# Editing a nanobody against an FeS cluster biogenesis domain-containing protein

The target, an FeS cluster biogenesis domain-containing protein: MTQPTPFSVSESAANRIASVIAKKQATATPENPAPVAMRVSVEAGGCNGFQYLFTLIPAADIAADDTRIERNGALVVVDPASMDLLAGAELDFADKLMGAHFAVNNPNAASSCGCGTSFSVA

The starting binder, a nanobody (VHH) of 121 residues: QVQLVESGGGLVQAGGSLRLSCAASGYSVSDYPMGWFRQAPGKEREGVAAMGRSGRYGLYADSVKGRFTISRDKGKNTVYLQMDSLKPEDTATYYCAAIDFGAGGRPAGHWGQGTQVTVSS

Computed backbone of the complex, before any changes:
């Protein structure tokens, strides 16, 4: 398998992230600085044994060794350990039927599953 | 054909150690993320540890962090789980699998028979 992009962000996910961050920046204070990025990470748990965590983070929480992915004004960061696990996947945003949520899927797989965790709001 | 065979389980007293092995055939253990899972009777299967293709990082469930270490030996095409400071609640059948994180972090391929770990108090 050949992959030109190790981890990607869909247009729908990028647009949603940018929108949520813009809303939070409108209400930021020095005591509660606004987030500037979404961190995607992996942890043990969930129905498949492992699950994704999607966290809005301020600039101070971005590490120098994070992978940064920019699209449509959205910034997504992935730590090296999680990046090692997420190669070939795509961050997507599903706004369908039973609710809206972020998910990680394989855009080329017929059996893609959005078993990722719901977006956590601060 | 891809095949994963777990071994190294047994009966051990609390506080003891075991090292599990997962021998792979049909592909290299460095081609995919690899993980360890466990299932106790009457409970759902849970993720325990994962290792990406680089082999540089391990990811662990909170319940085993600091006690378990995932590793691999590319020459033997084998993934290991070193389990130290074992507790009765670690009693389970342990399985390994390649993981497809592009498909929601689900195991890729087939489950083997597993290896039983029993920790007595």
């Amino acid at each position: 398998m050949t992959q030109p992009t190790p981890f990607s962000v869909s247009e729908s996910a990028a647009n949603r992230i940018a929108s949520v961050i813009a809303k939070k920046q409108a209400t930021a204070t020095p005591e509660n600085p606004a987030p500037v990025a979404m961190r995607v990470s992996v942890e043990a748990g969930g129905c498949n044994g492992f699950q994704y965590l999607f966290t809005l983070i301020p600039a101070a929480d971005i590490a120098a060794d994070d992978t940064r992915i920019e699209r449509n004004g959205a910034l997504v960061v992935v730590d090296p350990a999680s990046m090692d696990l997420l190669a070939g996947a795509e961050l997507d945003f599903a706004d369908k039927l039973m609710g809206a949520h972020f998910a990680v899927n394989n855009p080329n797989a017929a059996s893609s599953c959005g078993c990722g965790t719901s977006f956590s709001v601060a | 054909q891809v095949q994963l065979v777990e071994s190294g389980g047994g009966l051990v007293q609390a506080g003891g150690s075991l090292r599990l092995s997962c021998a792979a055939s049909g592909y290299s253990v460095s081609d995919y993320p690899m993980g360890w899972f466990r299932q106790a009777p009457g409970k759902e299967r849970e993720g325990v540890a994962a290792m990406g293709r680089s082999g540089r990082y391990g990811l662990y469930a909170d319940s085993v962090k600091g006690r378990f270490t995932i590793s691999r030996d590319k020459g033997k095409n084998t993934v290991y789980l070193q389990m130290d400071s074992l507790k009765p609640e670690d009693t389970a059948t342990y399985y390994c699998a390649a993981i497809d994180f592009g498909a929601g972090g689900r195991p890729a391929g087939h489950w083997g028979q597993g290896t039983q770990v029993t920790v007595s108090s």

Numbering runs sequentially along each chain and follows no antibody scheme. The site combined hydrophobic target residues from strands (V42, F50 and Y52) and a helix (L85 and L86), bordered by polar residues such as N48, D84 and N106. At the start, binder F101 in CDR3 lay across the hydrophobic patch, binder F37, A50, L59 and I99 surrounded target F50, and binder S54 hydrogen-bonded to target D84.

Every structure and outcome here reflects a computational prediction of the interface, not a laboratory measurement.

## G to K at position 52

After G to K at position 52, predicted binding fell far below that of the starting design. Binder G52, in CDR2, had only grazed target D84 and L85, and with lysine the complex could not be placed reliably. Although lysine can pair with aspartate, there was probably too little room for it. The edit was dropped.

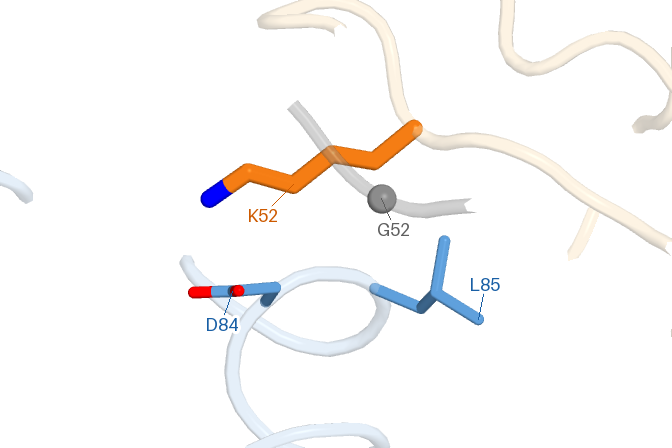
G to K at position 52, with the old residue in gray, the new side chain in orange and target D84 and L85 in blue. These views use one predicted model apiece and draw its polar contacts as dashes; the text follows the consensus of the predictions, so the two can differ.

## G to S at position 105 and G to I at position 109

G to S at position 105 and G to I at position 109, both in CDR3, were expected to leave affinity essentially intact. The backbone of binder residue 105 exchanged a hydrogen bond to target Y52 for one to N48, while I109, like the glycine before it, found no stable partner. The starting design was retained.

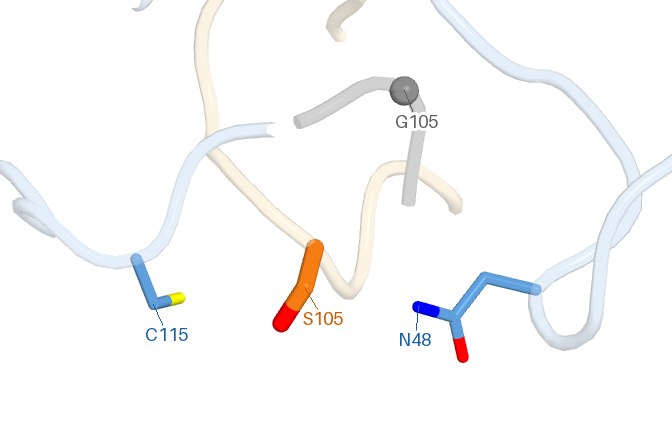
G to S at position 105 near target N48 and C115, with the old binder overlaid on the new pose.

## A to K at position 50

The predicted outcome of A to K at position 50 was a large loss of binding. The small methyl group of binder A50, in CDR2, had rested against target F50. Lysine yielded no dependable binding arrangement, plausibly because a long, charged chain could not fit this hydrophobic space. It was not kept.

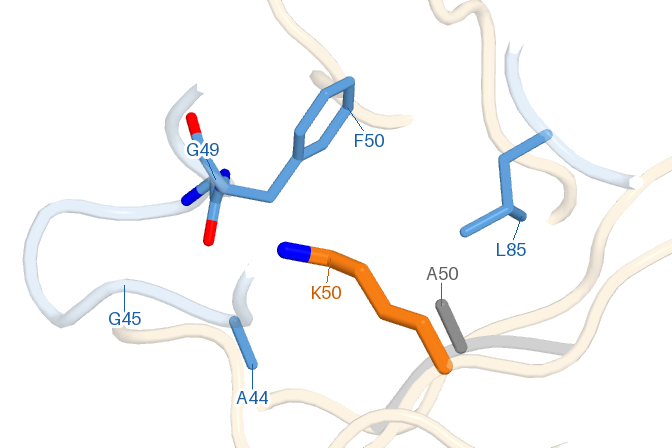
A to K at position 50, with target A44, G45, G49, F50 and L85.

## G to T at position 105 and G to Y at position 109

Per the model, G to T at position 105 with G to Y at position 109 boosted affinity. The pose shifted, and binder T105 leaned on target H101 in place of the old backbone bond to Y52. Binder position 109, previously unengaged, now hydrogen-bonded to the backbone of target F50 and paired its own backbone with those of T117 and F119.

Elsewhere, binder V2 and Y27 reached target V121, and binder G104 formed a backbone bond with target V104. Extending the interface onto the target's C-terminal segment probably explained the gain, although this design could not apportion credit between the edits. It became the best design so far.

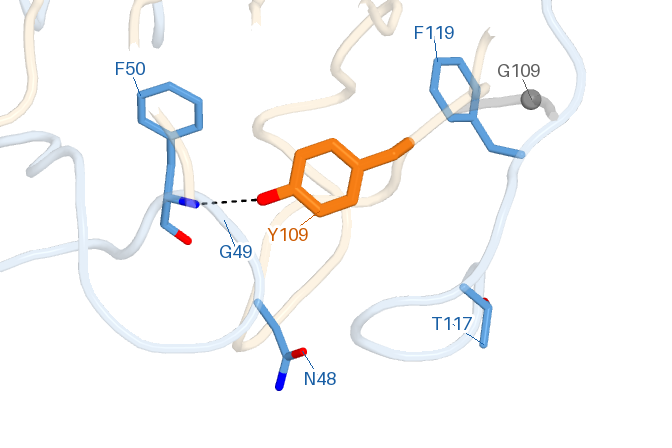
G to Y at position 109 with target N48, G49, F50, T117 and F119, the old binder overlaid on the new pose.

## T to G at position 105 and Y to I at position 109

After T to G at position 105 and Y to I at position 109, modelled binding moved downward from the best design so far. In a shifted pose, binder G105 bonded through its backbone to target N48, and I109 made no lasting contact. Binder V2 and Y27 left target V121, and binder Y32 left target F119, suggesting that the C-terminal segment had been released. Neither edit was kept.

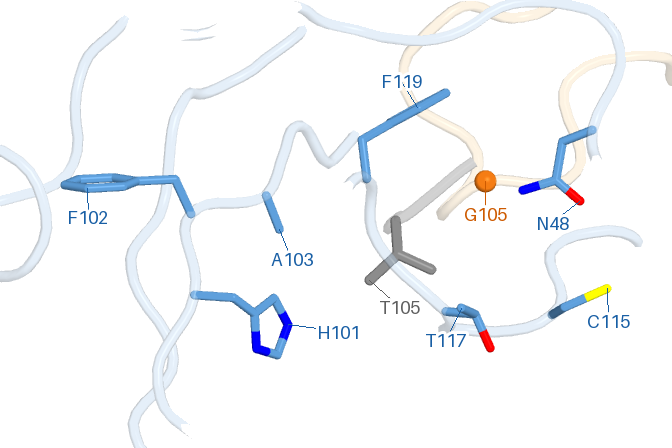
T to G at position 105, with target residues including N48, H101, T117 and F119.

## I to L at position 99 and Y to L at position 109

I to L at position 99 and Y to L at position 109 were expected to lower affinity, and were discarded. In CDR3, binder L99 only brushed target F50, where isoleucine had packed, and L109 kept none of tyrosine's hydrogen bonds. The pose moved, and binder T105 gained a backbone bond to target N48, but binder V2, Y27 and Y32 again lost their C-terminal contacts.

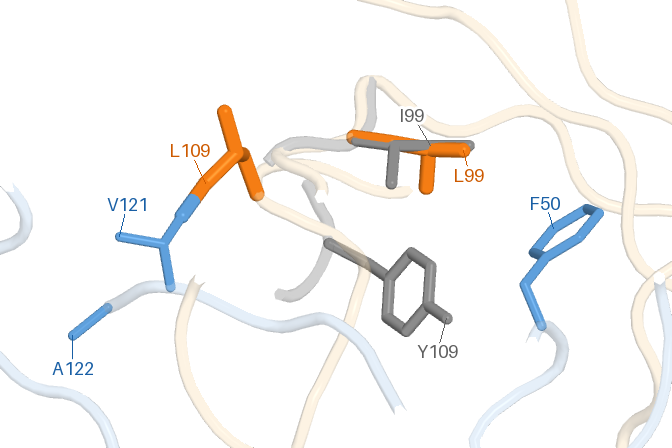
I to L at position 99 and Y to L at position 109 with target F50, V121 and A122, the old binder overlaid on the new pose.

## G to H at position 52 and G to T at position 104

The computed outcome of G to H at position 52 with G to T at position 104 was a large loss of binding, and both glycines stayed. Binder G52 had lain beside target D84 and L85, and binder G104 had paired with the backbone of target V104. No credible complex emerged. Crowding at position 52 would fit the earlier lysine result, but either edit could have been responsible.

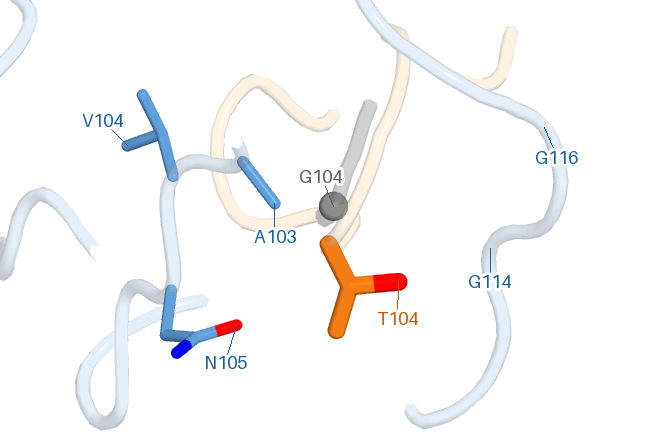
G to T at position 104, with target A103, V104, N105, G114 and G116.

## Y to L at position 109

Per the model, Y to L at position 109 alone lowered affinity. The hydrogen bonds to target F50, T117 and F119 disappeared, as did the contacts of binder V2 and Y27 with target V121 and of binder Y32 with target F119. Because binder T105 was still present, this design showed that the tyrosine itself mattered, perhaps through the reach and hydroxyl group that leucine lacks. Tyrosine was retained.

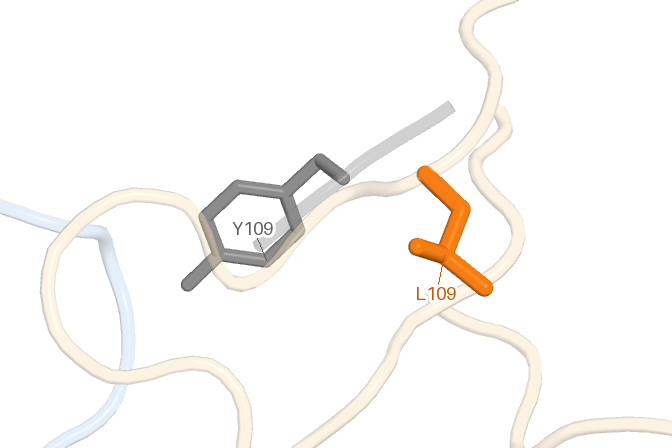
Y to L at position 109, with the old binder overlaid on the new pose and no target residue near enough to draw.

## Y to L at position 32 and P to L at position 107

Predicted binding declined after Y to L at position 32 and P to L at position 107, so both were set aside. Binder Y32, in CDR1, had lain against target F119 and V121, whereas leucine held neither. In CDR3, binder residue 107 moved from target F50 and Y52 to N48 as the pose changed. Binder V2, Y27 and D100 also lost C-terminal contacts. Losing either the aromatic ring or proline's rigidity might have accounted for this.

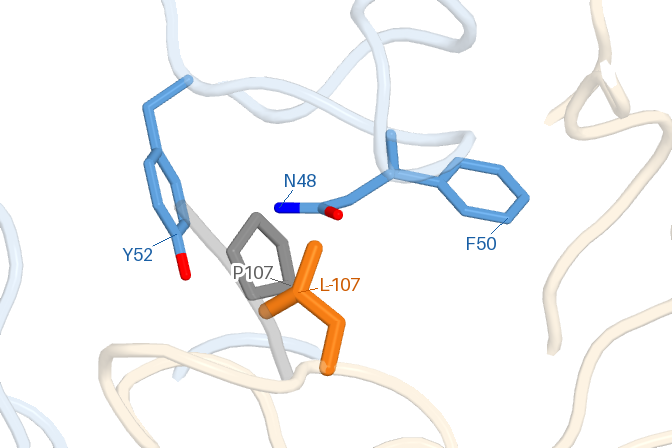
P to L at position 107, with target N48, F50 and Y52.

## Y to Q at position 32 and L to I at position 59

Y to Q at position 32 and L to I at position 59 were expected to leave affinity about the same, and were not adopted. Binder Q32 still met target F119, while binder I59, in CDR2, preserved packing against target V42, F50 and L85 and added E43. Binder R106 also reached target N48. Binder Y27 lost target V121, and binder Y109 lost its backbone pairing with target T117 and F119, so those contacts appeared dispensable or replaceable.

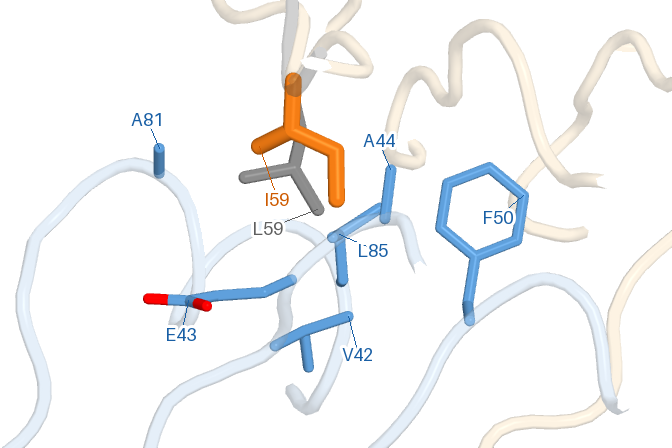
L to I at position 59, with target residues including V42, E43, F50 and L85.

## R to K at position 53

The modelled outcome of R to K at position 53 was no real change in binding. Binder R53, in CDR2, had only skimmed target D84 and A87, and lysine skimmed D84. Exchanging one positive side chain for another at so marginal a contact apparently mattered little, and arginine stayed.

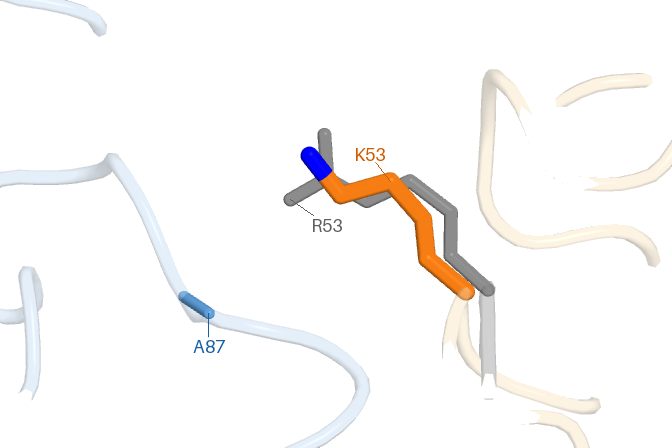
R to K at position 53, with target A87.

## I to L at position 99

Per the model, I to L at position 99 by itself reduced affinity. Packing against target F50 dwindled to a faint touch, and binder V2, Y27 and Y32 lost their contacts with target V121 or F119. Since the two side chains differ only in branching, shape probably counted here as well as hydrophobicity. Isoleucine was retained.

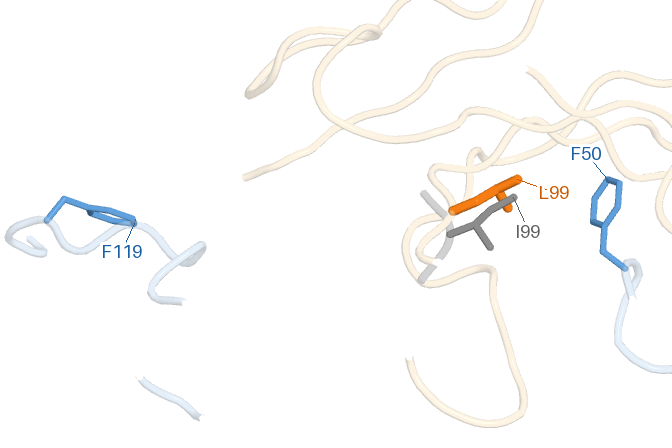
I to L at position 99, with target F50 and F119.

## G to S at position 102

After G to S at position 102, predicted binding moved upward. This CDR3 residue kept its backbone hydrogen bond with target N106 and now also nestled against target A89, N105 and N106. A small polar side chain seemed to fill available space beside the asparagines without disturbing the loop. With binder S102 added to T105 and Y109, this became the best design so far.

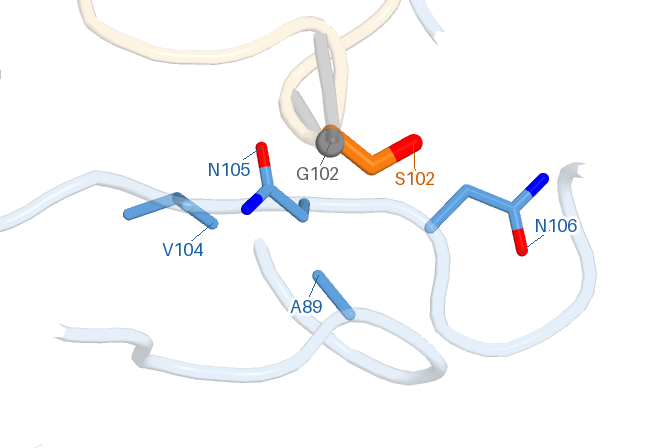
G to S at position 102, with target A89, V104, N105 and N106.

## Y to E at position 27 and S to Y at position 102

Y to E at position 27 and S to Y at position 102 were expected to lower affinity, and were not carried forward. Binder E27, in CDR1, gave up target V121, a nonpolar partner ill suited to a carboxylate. Binder Y102 reached further, to target A87 and G88, but traded the backbone pairing with N106 for a bond to the backbone of A87.

Binder P33, G47 and F101 also lost contacts with target L85, G45 and F50, respectively. The bulky ring may have displaced the interface core, though neither edit was tested alone.

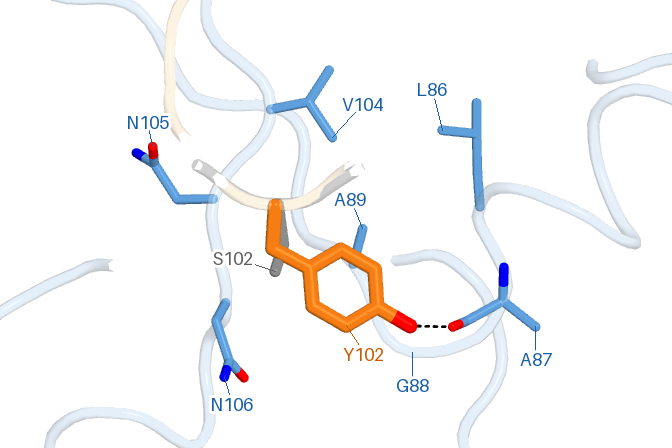
S to Y at position 102, with target residues including A87, G88, A89, N105 and N106.

## F to S at position 101 and S to T at position 102

The predicted outcome of F to S at position 101 with S to T at position 102 was a large loss of binding, and the pair was rejected. No trustworthy pose remained. Binder F101 had spanned target V42, F50, Y52 and L85, a hydrophobic surface that serine could hardly cover. That was the likelier cause, although threonine might also have fitted poorly beside target A89, N105 and N106.

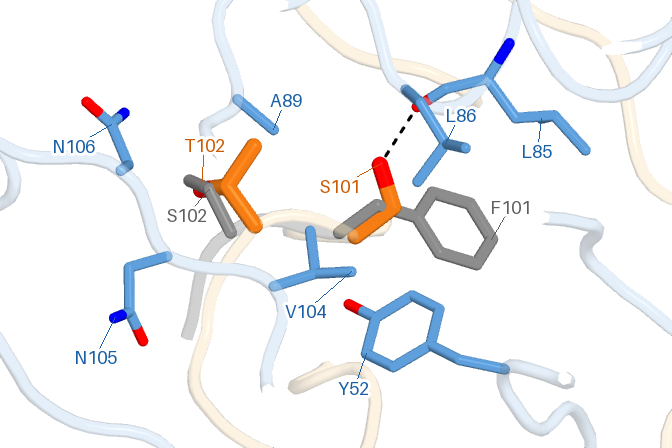
F to S at position 101 and S to T at position 102, with target residues including Y52, L85, A89 and N106.

## G to P at position 104

Per the model, G to P at position 104 sharply lowered affinity, so glycine stayed. Binder G104 had paired with the backbone of target V104, whereas proline merely grazed V104 and N105. Binder A103 and G47 lost backbone bonds to target V104 and G45, respectively, and binder T105 left target H101. Proline lacks an amide hydrogen and restricts backbone angles, either of which could have disrupted this stretch of CDR3.

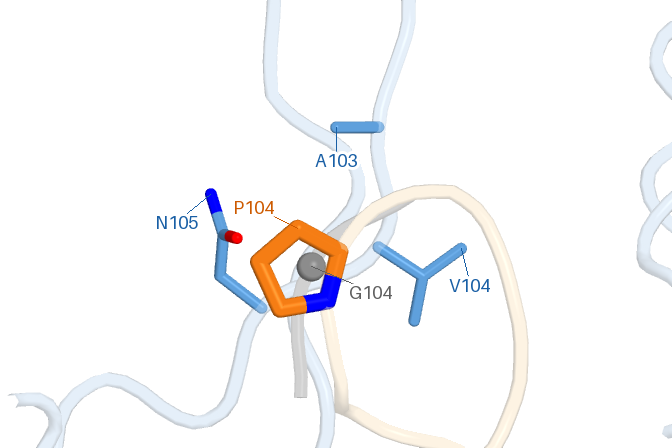
G to P at position 104, with target A103, V104 and N105.

## P to L at position 33 and T to G at position 105

Modelled binding fell steeply after P to L at position 33 and T to G at position 105, and neither was kept. Binder P33, in CDR1, had touched target L85, and binder T105 had touched target H101. The edited binder had no well-defined placement, so contacts could not reveal which edit did the harm.

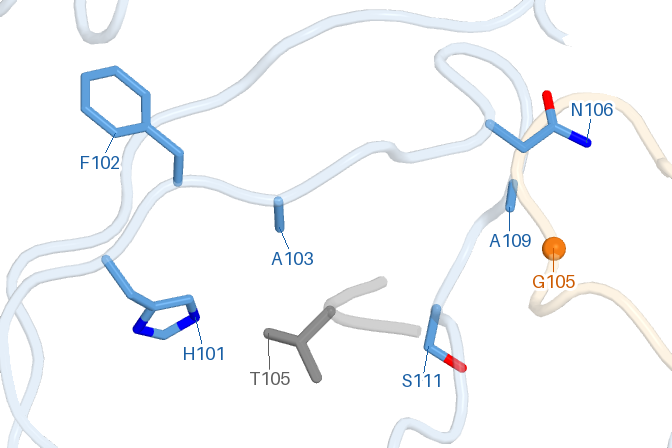
T to G at position 105 near target H101, F102 and A103, with the edited binder overlaid on the earlier pose.

## S to G at position 54 and L to A at position 59

S to G at position 54 and L to A at position 59 were expected to lower affinity, and were dropped. Binder G54 kept the backbone bond to target D84 but lacked serine's side-chain bond. Binder A59 no longer reached target V42 or F50 and only brushed L85, which binder P33 also let go. Trimming CDR2 thus removed both polar and hydrophobic contacts, whose separate costs remained unknown.

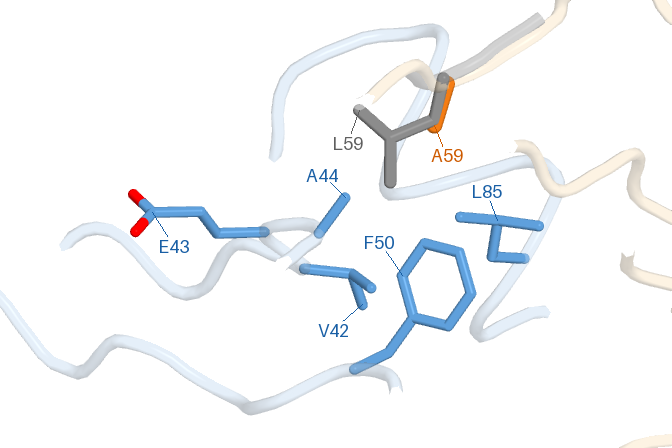
L to A at position 59, with target V42, E43, A44, F50 and L85.

## The resulting design and the target's preferences

The best design overall carried G to S at position 102, G to T at position 105 and G to Y at position 109. Its predicted binding was far better than the starting design's, and its interface was modelled with moderate confidence.

Its sequence: QVQLVESGGGLVQAGGSLRLSCAASGYSVSDYPMGWFRQAPGKEREGVAAMGRSGRYGLYADSVKGRFTISRDKGKNTVYLQMDSLKPEDTATYYCAAIDFSAGTRPAYHWGQGTQVTVSS

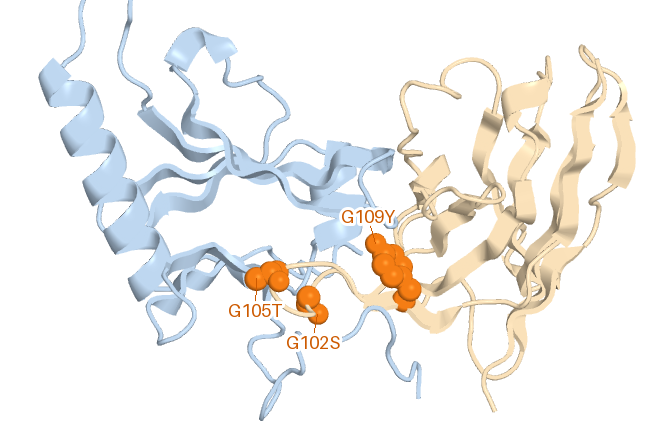
The final complex, with the target in pale blue, the binder in pale orange and side chains that differ from the start as orange spheres.

The predictions favored a closely fitted hydrophobic core over target V42, F50, Y52 and L85. On the binder, this meant aromatic F101, isoleucine over leucine at 99, a small residue at 50, and leucine or isoleucine at 59, supported by P33, P107 and the hydrogen bonds from S54 to target D84. Of these binder positions, only 50 and 99 were tested alone.

Around that core, they favored small, polar serine at binder position 102, glycine at 104 for backbone pairing, and tyrosine over an aliphatic residue at 109. That tyrosine accompanied a wider hold on target F119 and V121, while the separate value of binder T105 remained unresolved. The binder edits to avoid were lysine at 50, bulky residues at 52, proline at 104, leucine at 99 and removal of the aromatic side chain at 109 or, probably, 101.